The target was protein THEM6 from Drosophila melanogaster.

Target sequence: FIRCVFTVFAGRLFQRKRKVTDTTTIYGLCTSQDVDIFIRHMNNARYLRELDFARFHFYALTGLYERIRDRRGGAVQGASSVRYRRTIPIFHPYKIQTKLIWWDDKAIYLEQQFITLSDGFVRAVAMSKQNITNCNVLEVLKTYPETAQRPEKPEELKLWLDAIELSSQKLRKDK

Starting minibinder sequence: GKEEKIEEILKQMADYESDFFADLGEFFEEHADNFDDAALAQLEKMLLEFHRFMEGKLKELKKYQ

Computed backbone of the complex, before any changes:
């Protein structure tokens, strides 16, 4: 028996009519036929997998995947941060919202949120640094009219990237 | 006994889950070529109805703890 997450995600893959600045949404539900459940909530590894699906969906719906592939590029997650605010209990449907928050010449930056449908509460928040290989991200995003001008870098993103840079500098000095 | 009532509730949950996934499959097949905002609203409604049913059954199960 296959969990319903793939069914919901697959139904969204055939719609590619989103601006790259739109928030894209996938839905999820974890169920079990065994109600004597020792797993009462979503585990951390599943959050990461669901975030991957949500990012792939974002790339597909906004046309970004095709634009990168046409330039023989790829996307690799170079860094991510997940903050867990409250658990998602079993049988609680949720949605994952993904939006582009910033970009530079080598990467795009996505913010993702898990939101339970019953109460609208944001259960987890993630940021992802998506390194784009073999193409200039600025040139890719100029092919969209809505990203002709880059927004200012959000302060939270700046601080997060600064922390990553400090860690990188430390690792370059250690042998 | 309590054990028979627990098993009845578990069967109701399993049967409902099976029917729900069948309905969900039909829903996606119906909207495969045109998944617009109205279809999204219907999907959310279906998911919330599933949640309400299962929460109700979990409350019934707690009576036998």
């Amino acid at each position: 028996f296959i969990r319903c997450v793939f069914t919901v995600f697959a139904g969204r893959l055939f719609q590619r009519k989103r601006k790259v600045t739109d928030t894209t949404t996938i839905y999820g539900l974890c169920t079990s036929q065994d109600v004597d459940i020792f797993i009462r909530h979503m585990n951390n590894a599943r959050y990461l997998r669901e975030l991957d699906f949500a990012r792939f969906h974002f790339y597909a719906l906004t046309g970004l995947y095709e634009r990168i592939r046409d330039r023989r590029g790829g996307a690799v997650q170079g860094a991510s941060s997940v903050r867990y605010r409250r658990t998602i209990p079993i049988f609680h449907p949720y949605k994952i919202q993904t939006k582009l928050i910033w970009w530079d010449d080598k990467a795009i930056y996505l913010e993702q949120q898990f939101i339970t449908l019953s109460d609208g509460f944001v259960r987890a928040v993630a940021m992802s640094k998506q390194n784009i290989t073999n193409c200039n991200v600025l040139e890719v995003l100029k092919t969209y009219p809505e990203t002709a001008q880059r927004p200012e870098k959000p302060e939270e993103l700046k601080l997060w990237l600064d922390a990553i840079e400090l860690s990188s500098q430390k690792l370059r000095k250690d042998k | 006994g309590k054990e028979e009532k627990i098993e009845e509730i578990l069967k109701q949950m399993a049967d409902y889950e099976s029917d729900f996934f069948a309905d969900l499959g039909e829903f996606f097949e119906e909207h495969a070529d045109n998944f617009d905002d109205a279809a999204l609203a219907q999907l959310e409604k279906m998911l919330l109805e599933f949640h309400r049913f299962m929460e109700g059954k979990l409350k019934e199960l707690k009576k036998y703890q």

All structures were predicted, and every effect on binding was computed from those models rather than measured.

## Round 1: Glu17 and Phe21

The predicted effect of the binder changes E17L and F21L on binding was strongly negative. In the first helix, Glu17 had formed a hydrogen bond with target Thr31, which Phe21 only grazed. A leucine side chain cannot make that bond, a plausible cost, but the variant could not be placed reliably on the target. The starting design remained the parent sequence.

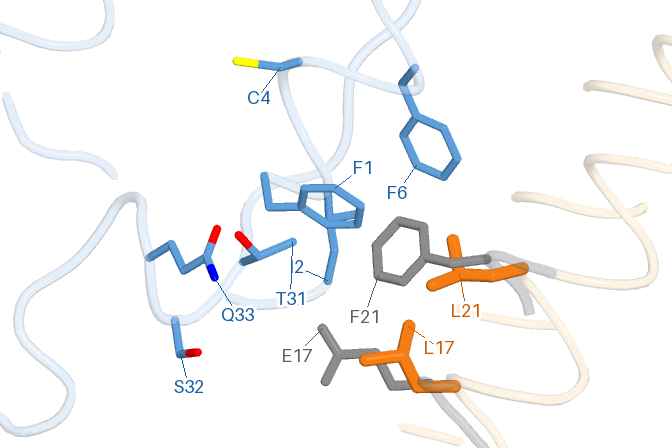
E17L and F21L near target Thr31, Ser32 and Gln33, with old side chains gray, new ones orange and target residues blue. Throughout, dashed lines are the polar contacts of just the one model drawn; a bond that most other predictions lack is treated as absent in the text.

## Round 2: Asp33 and Leu48

D33S with L48W was predicted to be unfavorable for binding, and the pair was dropped. Binder Asp33, in the loop, had scarcely reached target Gln15, whereas Leu48, in the second helix, had rested against target Leu117 and Ser118. Tryptophan may have been too bulky there, although no dependable model emerged to show this.

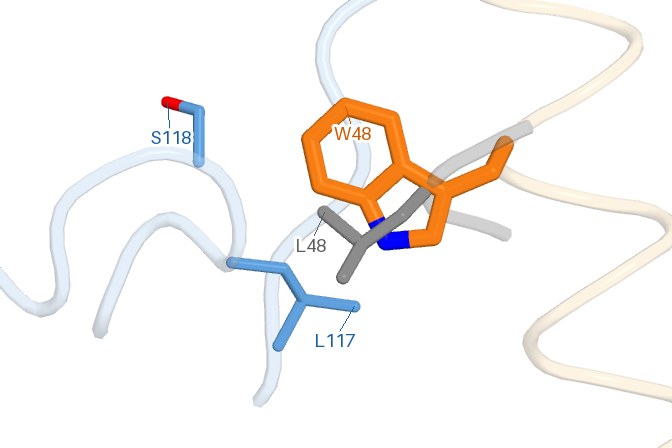
L48W beside target Leu117 and Ser118.

## Round 3: Leu40 and Leu47

Due to L40Y and L47D, the modelled interaction was severely undermined. Both binder leucines had lain against target Tyr27, and Leu47 also met target Pro93 and Leu117. Burying a charged aspartate among these largely nonpolar groups was probably costly, but the variant's position was too uncertain to confirm it. Neither change was kept.

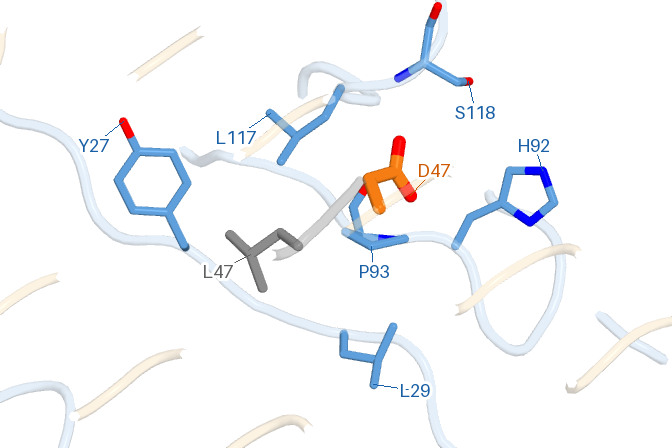
L47D among target Tyr27, Pro93 and Leu117.

## Round 4: Asp33 and Glu55

D33E and E55M together had a positive effect on predicted binding. Binder Glu55 had only brushed target His92, whereas Met55 packed against it, perhaps because a flexible, nonpolar chain fitted the ring better. Binder His51 also gained contact with target Ser118, while Glu33 had no lasting partner. Both changes entered the parent sequence.

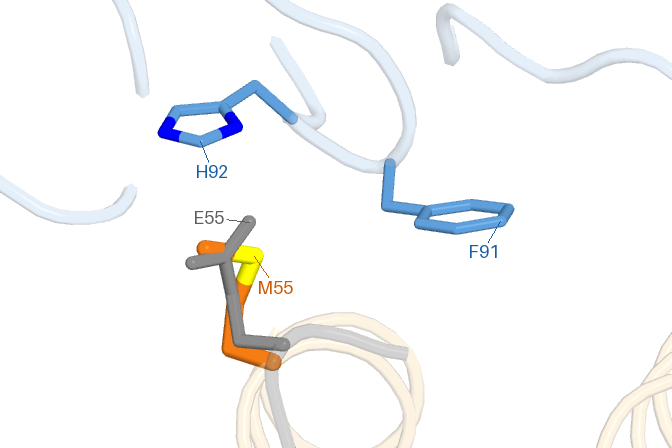
E55M beside target Phe91 and His92.

## Round 5: Phe28 and Met55

F28L with the reversal M55E was unfavorable for computed binding. The binder shifted, and its residue 28 exchanged target Val8 for Val5 and Phe9. Although the first helix gained other contacts, binder residue 55 lost target His92 and binder His51 lost target Ser118. These losses may have outweighed the gains. The parent sequence was retained.

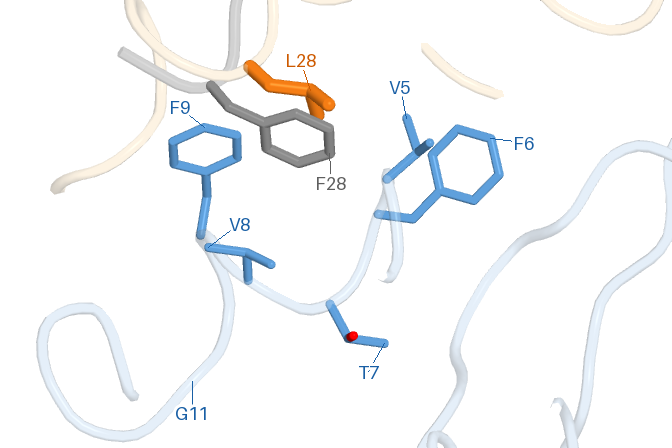
F28L near target Val5, Val8 and Phe9.

## Round 6: Phe28 and Leu47

With F28Y and L47F, the predicted interaction was greatly weakened, and both were discarded. Binder Phe28 had contacted target Val8, while Leu47 had fitted among target Tyr27, Leu29, Pro93 and Leu117. No trustworthy arrangement was obtained for the variant. Taken with round 3, this suggested that position 47 needed a particular shape as well as hydrophobicity, although neither round changed it alone.

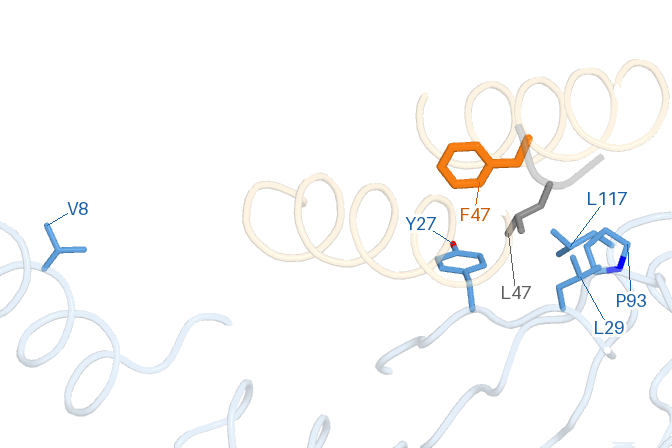
L47F among target Tyr27, Leu29, Pro93 and Leu117.

## Round 7: Leu40 and Leu58

The computed effect of L40D and L58K on binding was roughly neutral. The binder's leucines had packed against target Tyr27 and Phe91, respectively. Asp40 merely skimmed target Arg18 and Tyr27, and Lys58 hardly reached target Ile90. New contacts from the binder's first helix to target Thr31 and Phe6 may have compensated. The parent sequence stood.

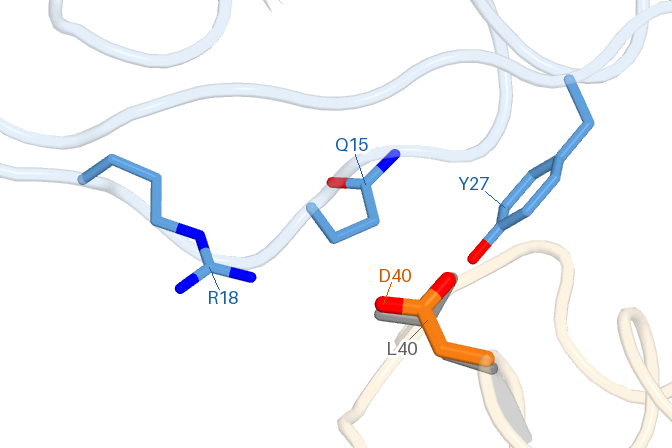
L40D near target Gln15, Arg18 and Tyr27.

## Round 8: Phe28 and Ala41

F28L with A41E was favorable for predicted binding, and both were carried forward. The binder settled differently, with Leu28 against target Phe9 where Phe28 had met target Val8. Binder residue 41 made no consistent contact before or after, so the contacts did not readily explain the gain. F28L had now appeared in pairs with opposite outcomes, suggesting that the accompanying change mattered.

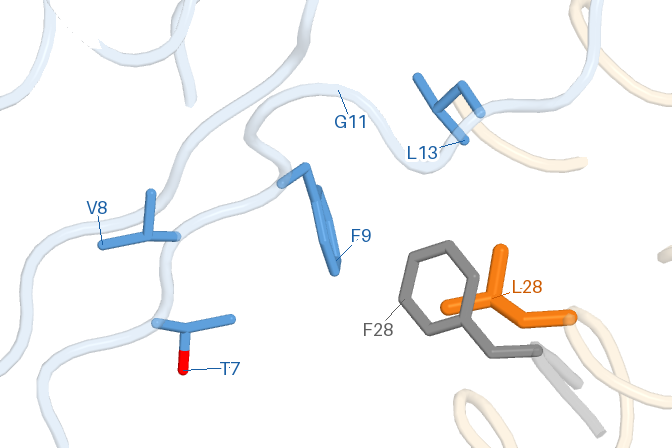
F28L near target Val8, Phe9 and Leu13.

## Round 9: His31 and Leu58

After H31N and L58M, the modelled interaction was essentially undisturbed. Neither histidine nor asparagine at binder position 31 engaged the target steadily, and Met58 preserved leucine's nonpolar contact with target Phe91. The binder's first helix gained contacts, while its Leu40 lost target Tyr27. The pair was not adopted.

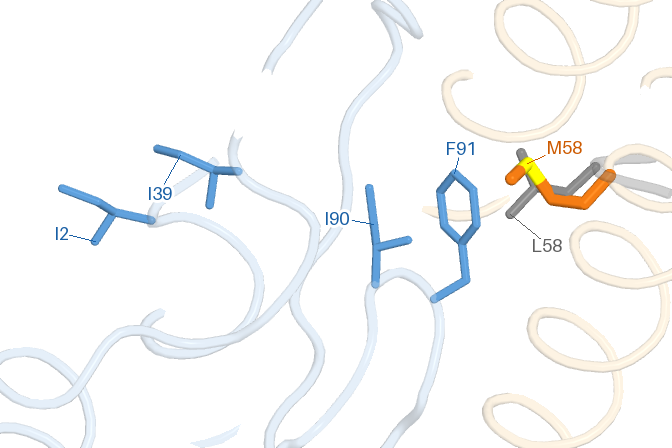
L58M beside target Ile90 and Phe91.

## Round 10: Phe21 and Ala32

F21K and A32E had an approximately neutral effect on predicted binding. As the binder moved, its residue 21 traded target Leu29 for Ile2, and Glu32 leaned on target Phe14, which alanine had only grazed. Binder Glu17 gained hydrogen bonds to the backbone of target Phe1 and Ile2, but binder Leu40 left target Tyr27. The exchanges apparently balanced, and the parent sequence was kept.

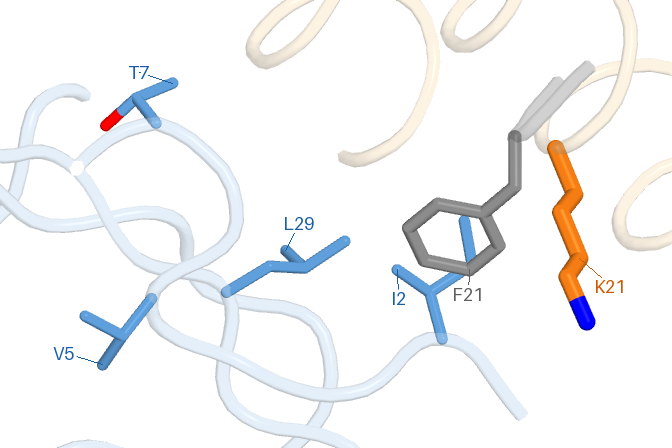
F21K near target Ile2 and Leu29.

## Round 11: Leu24 and Phe35

L24W with F35W was computed to be unfavorable for binding. Unlike leucine, binder Trp24 engaged target Thr7, Tyr27, Gly28 and Leu29. In the binder's loop, Phe35 had contacted target Leu13 and Phe14, with a hydrogen bond between its backbone and that of Phe14. Trp35 met target Phe14 and Gln15 without that bond. The binder also shifted, separating its His51 from target Ser118 and its Met55 from target His92. The large rings may have disturbed an existing fit, and neither was kept.

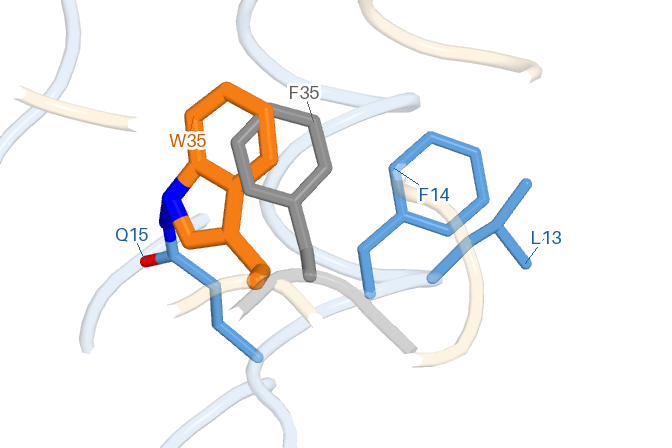
F35W beside target Leu13, Phe14 and Gln15.

## Round 12: Glu17 and Leu48

Due to E17W and L48M, the predicted interaction was undermined. Binder Glu17 had only lightly touched target Thr31, whereas Trp17 lay against target Phe1, Thr31 and Phe91. Met48 kept leucine's partners, target Leu117 and Ser118. Binder Leu40 lost target Tyr27, but other contacts were gained, leaving the decline without a clear explanation. Both changes were set aside.

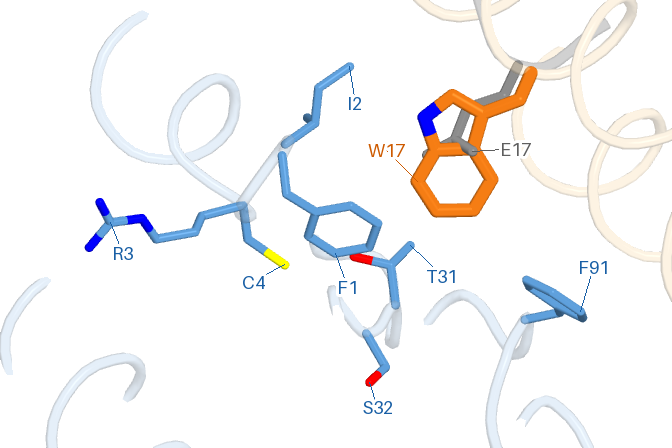
E17W near target Phe1, Thr31 and Phe91.

## Round 13: Leu40 and Leu58

The effect of L40E and L58M on modelled binding was positive, and both joined the parent sequence. Binder Leu40 had contacted target Gln15 and Tyr27; Glu40 stayed against Tyr27 and added a hydrogen bond to it. Met58, like leucine, met target Phe91. Glutamate is longer than the aspartate of round 7, which may have let it both cover the tyrosine ring and reach its hydroxyl. The neutral result of round 9 hinted that L40E mattered more, but it was never tested alone.

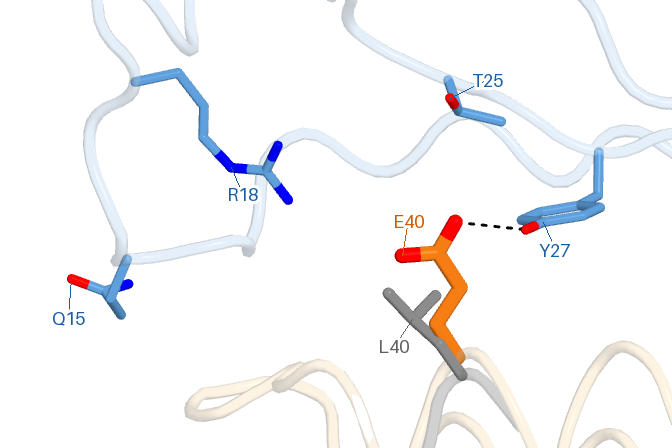
L40E near target Gln15, Arg18, Thr25 and Tyr27.

## Round 14: Phe21 and Leu28

F21Y with L28F was unfavorable for predicted binding and was not retained. Binder Phe21 had rested on target Leu29; in the shifted complex, Tyr21 met target Ile2 and hydrogen-bonded to the backbone of target Phe1. Binder Leu28 had no steady partner in this parent sequence, whereas Phe28 reached target Phe6 and Leu13. The salt bridge between binder Asp37 and target Arg16 disappeared, perhaps costing more than the new contacts supplied.

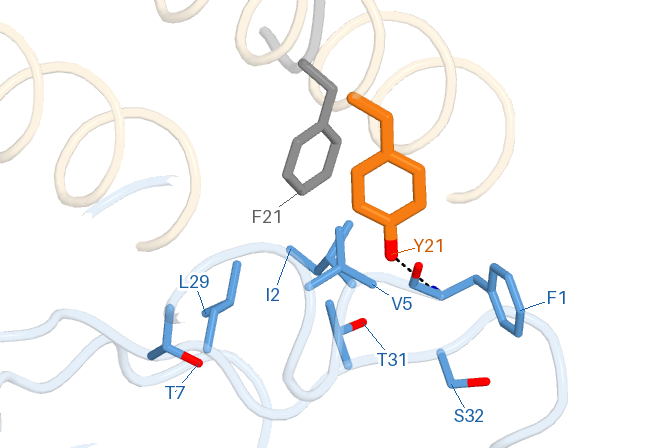
F21Y near target Phe1, Ile2 and Leu29.

## The final design and its interface

The best design came from round 13 and carried F28L, D33E, L40E, A41E, E55M and L58M. Its predicted binding was far better than that of the starting design, and its interface was modelled with moderate confidence.

Final sequence: GKEEKIEEILKQMADYESDFFADLGEFLEEHAENFDDAAEEQLEKMLLEFHRFMMGKMKELKKYQ

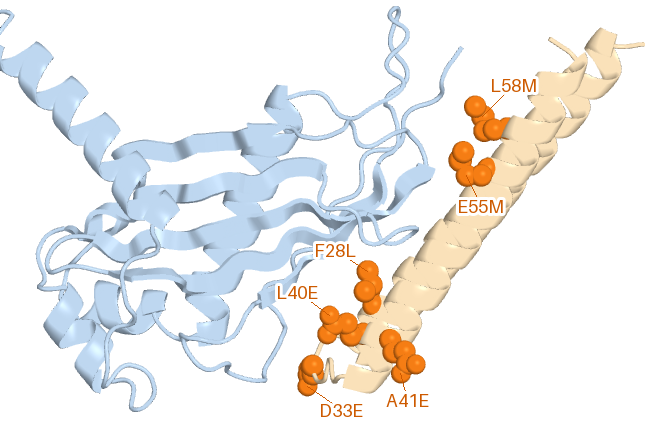
The final complex, with the target pale blue, the binder pale orange and side chains that differ from the start as orange spheres.

The predictions favored a binder whose second helix covered the target's strands with mostly nonpolar side chains of moderate size. Binder Leu43 and Leu47 lay on target Tyr27, Leu48 on target Leu117 and Ser118, and Met55 on target His92. Binder Phe50, Met54 and Met58, joined by Met13, gathered around target Phe91.

Polar residues suited places with a specific partner: binder Glu40 and Glu44 hydrogen-bonded to target Tyr27, binder His51 bonded to the backbone of target Phe91, and binder Asp37 paired with target Arg16.

Although paired changes left individual effects uncertain, the predictions argued against charge or an aromatic ring at binder position 47, and against tryptophan at positions 17, 24, 35 and 48. They favored preserving the second helix's fit over adding first-helix contacts at its expense.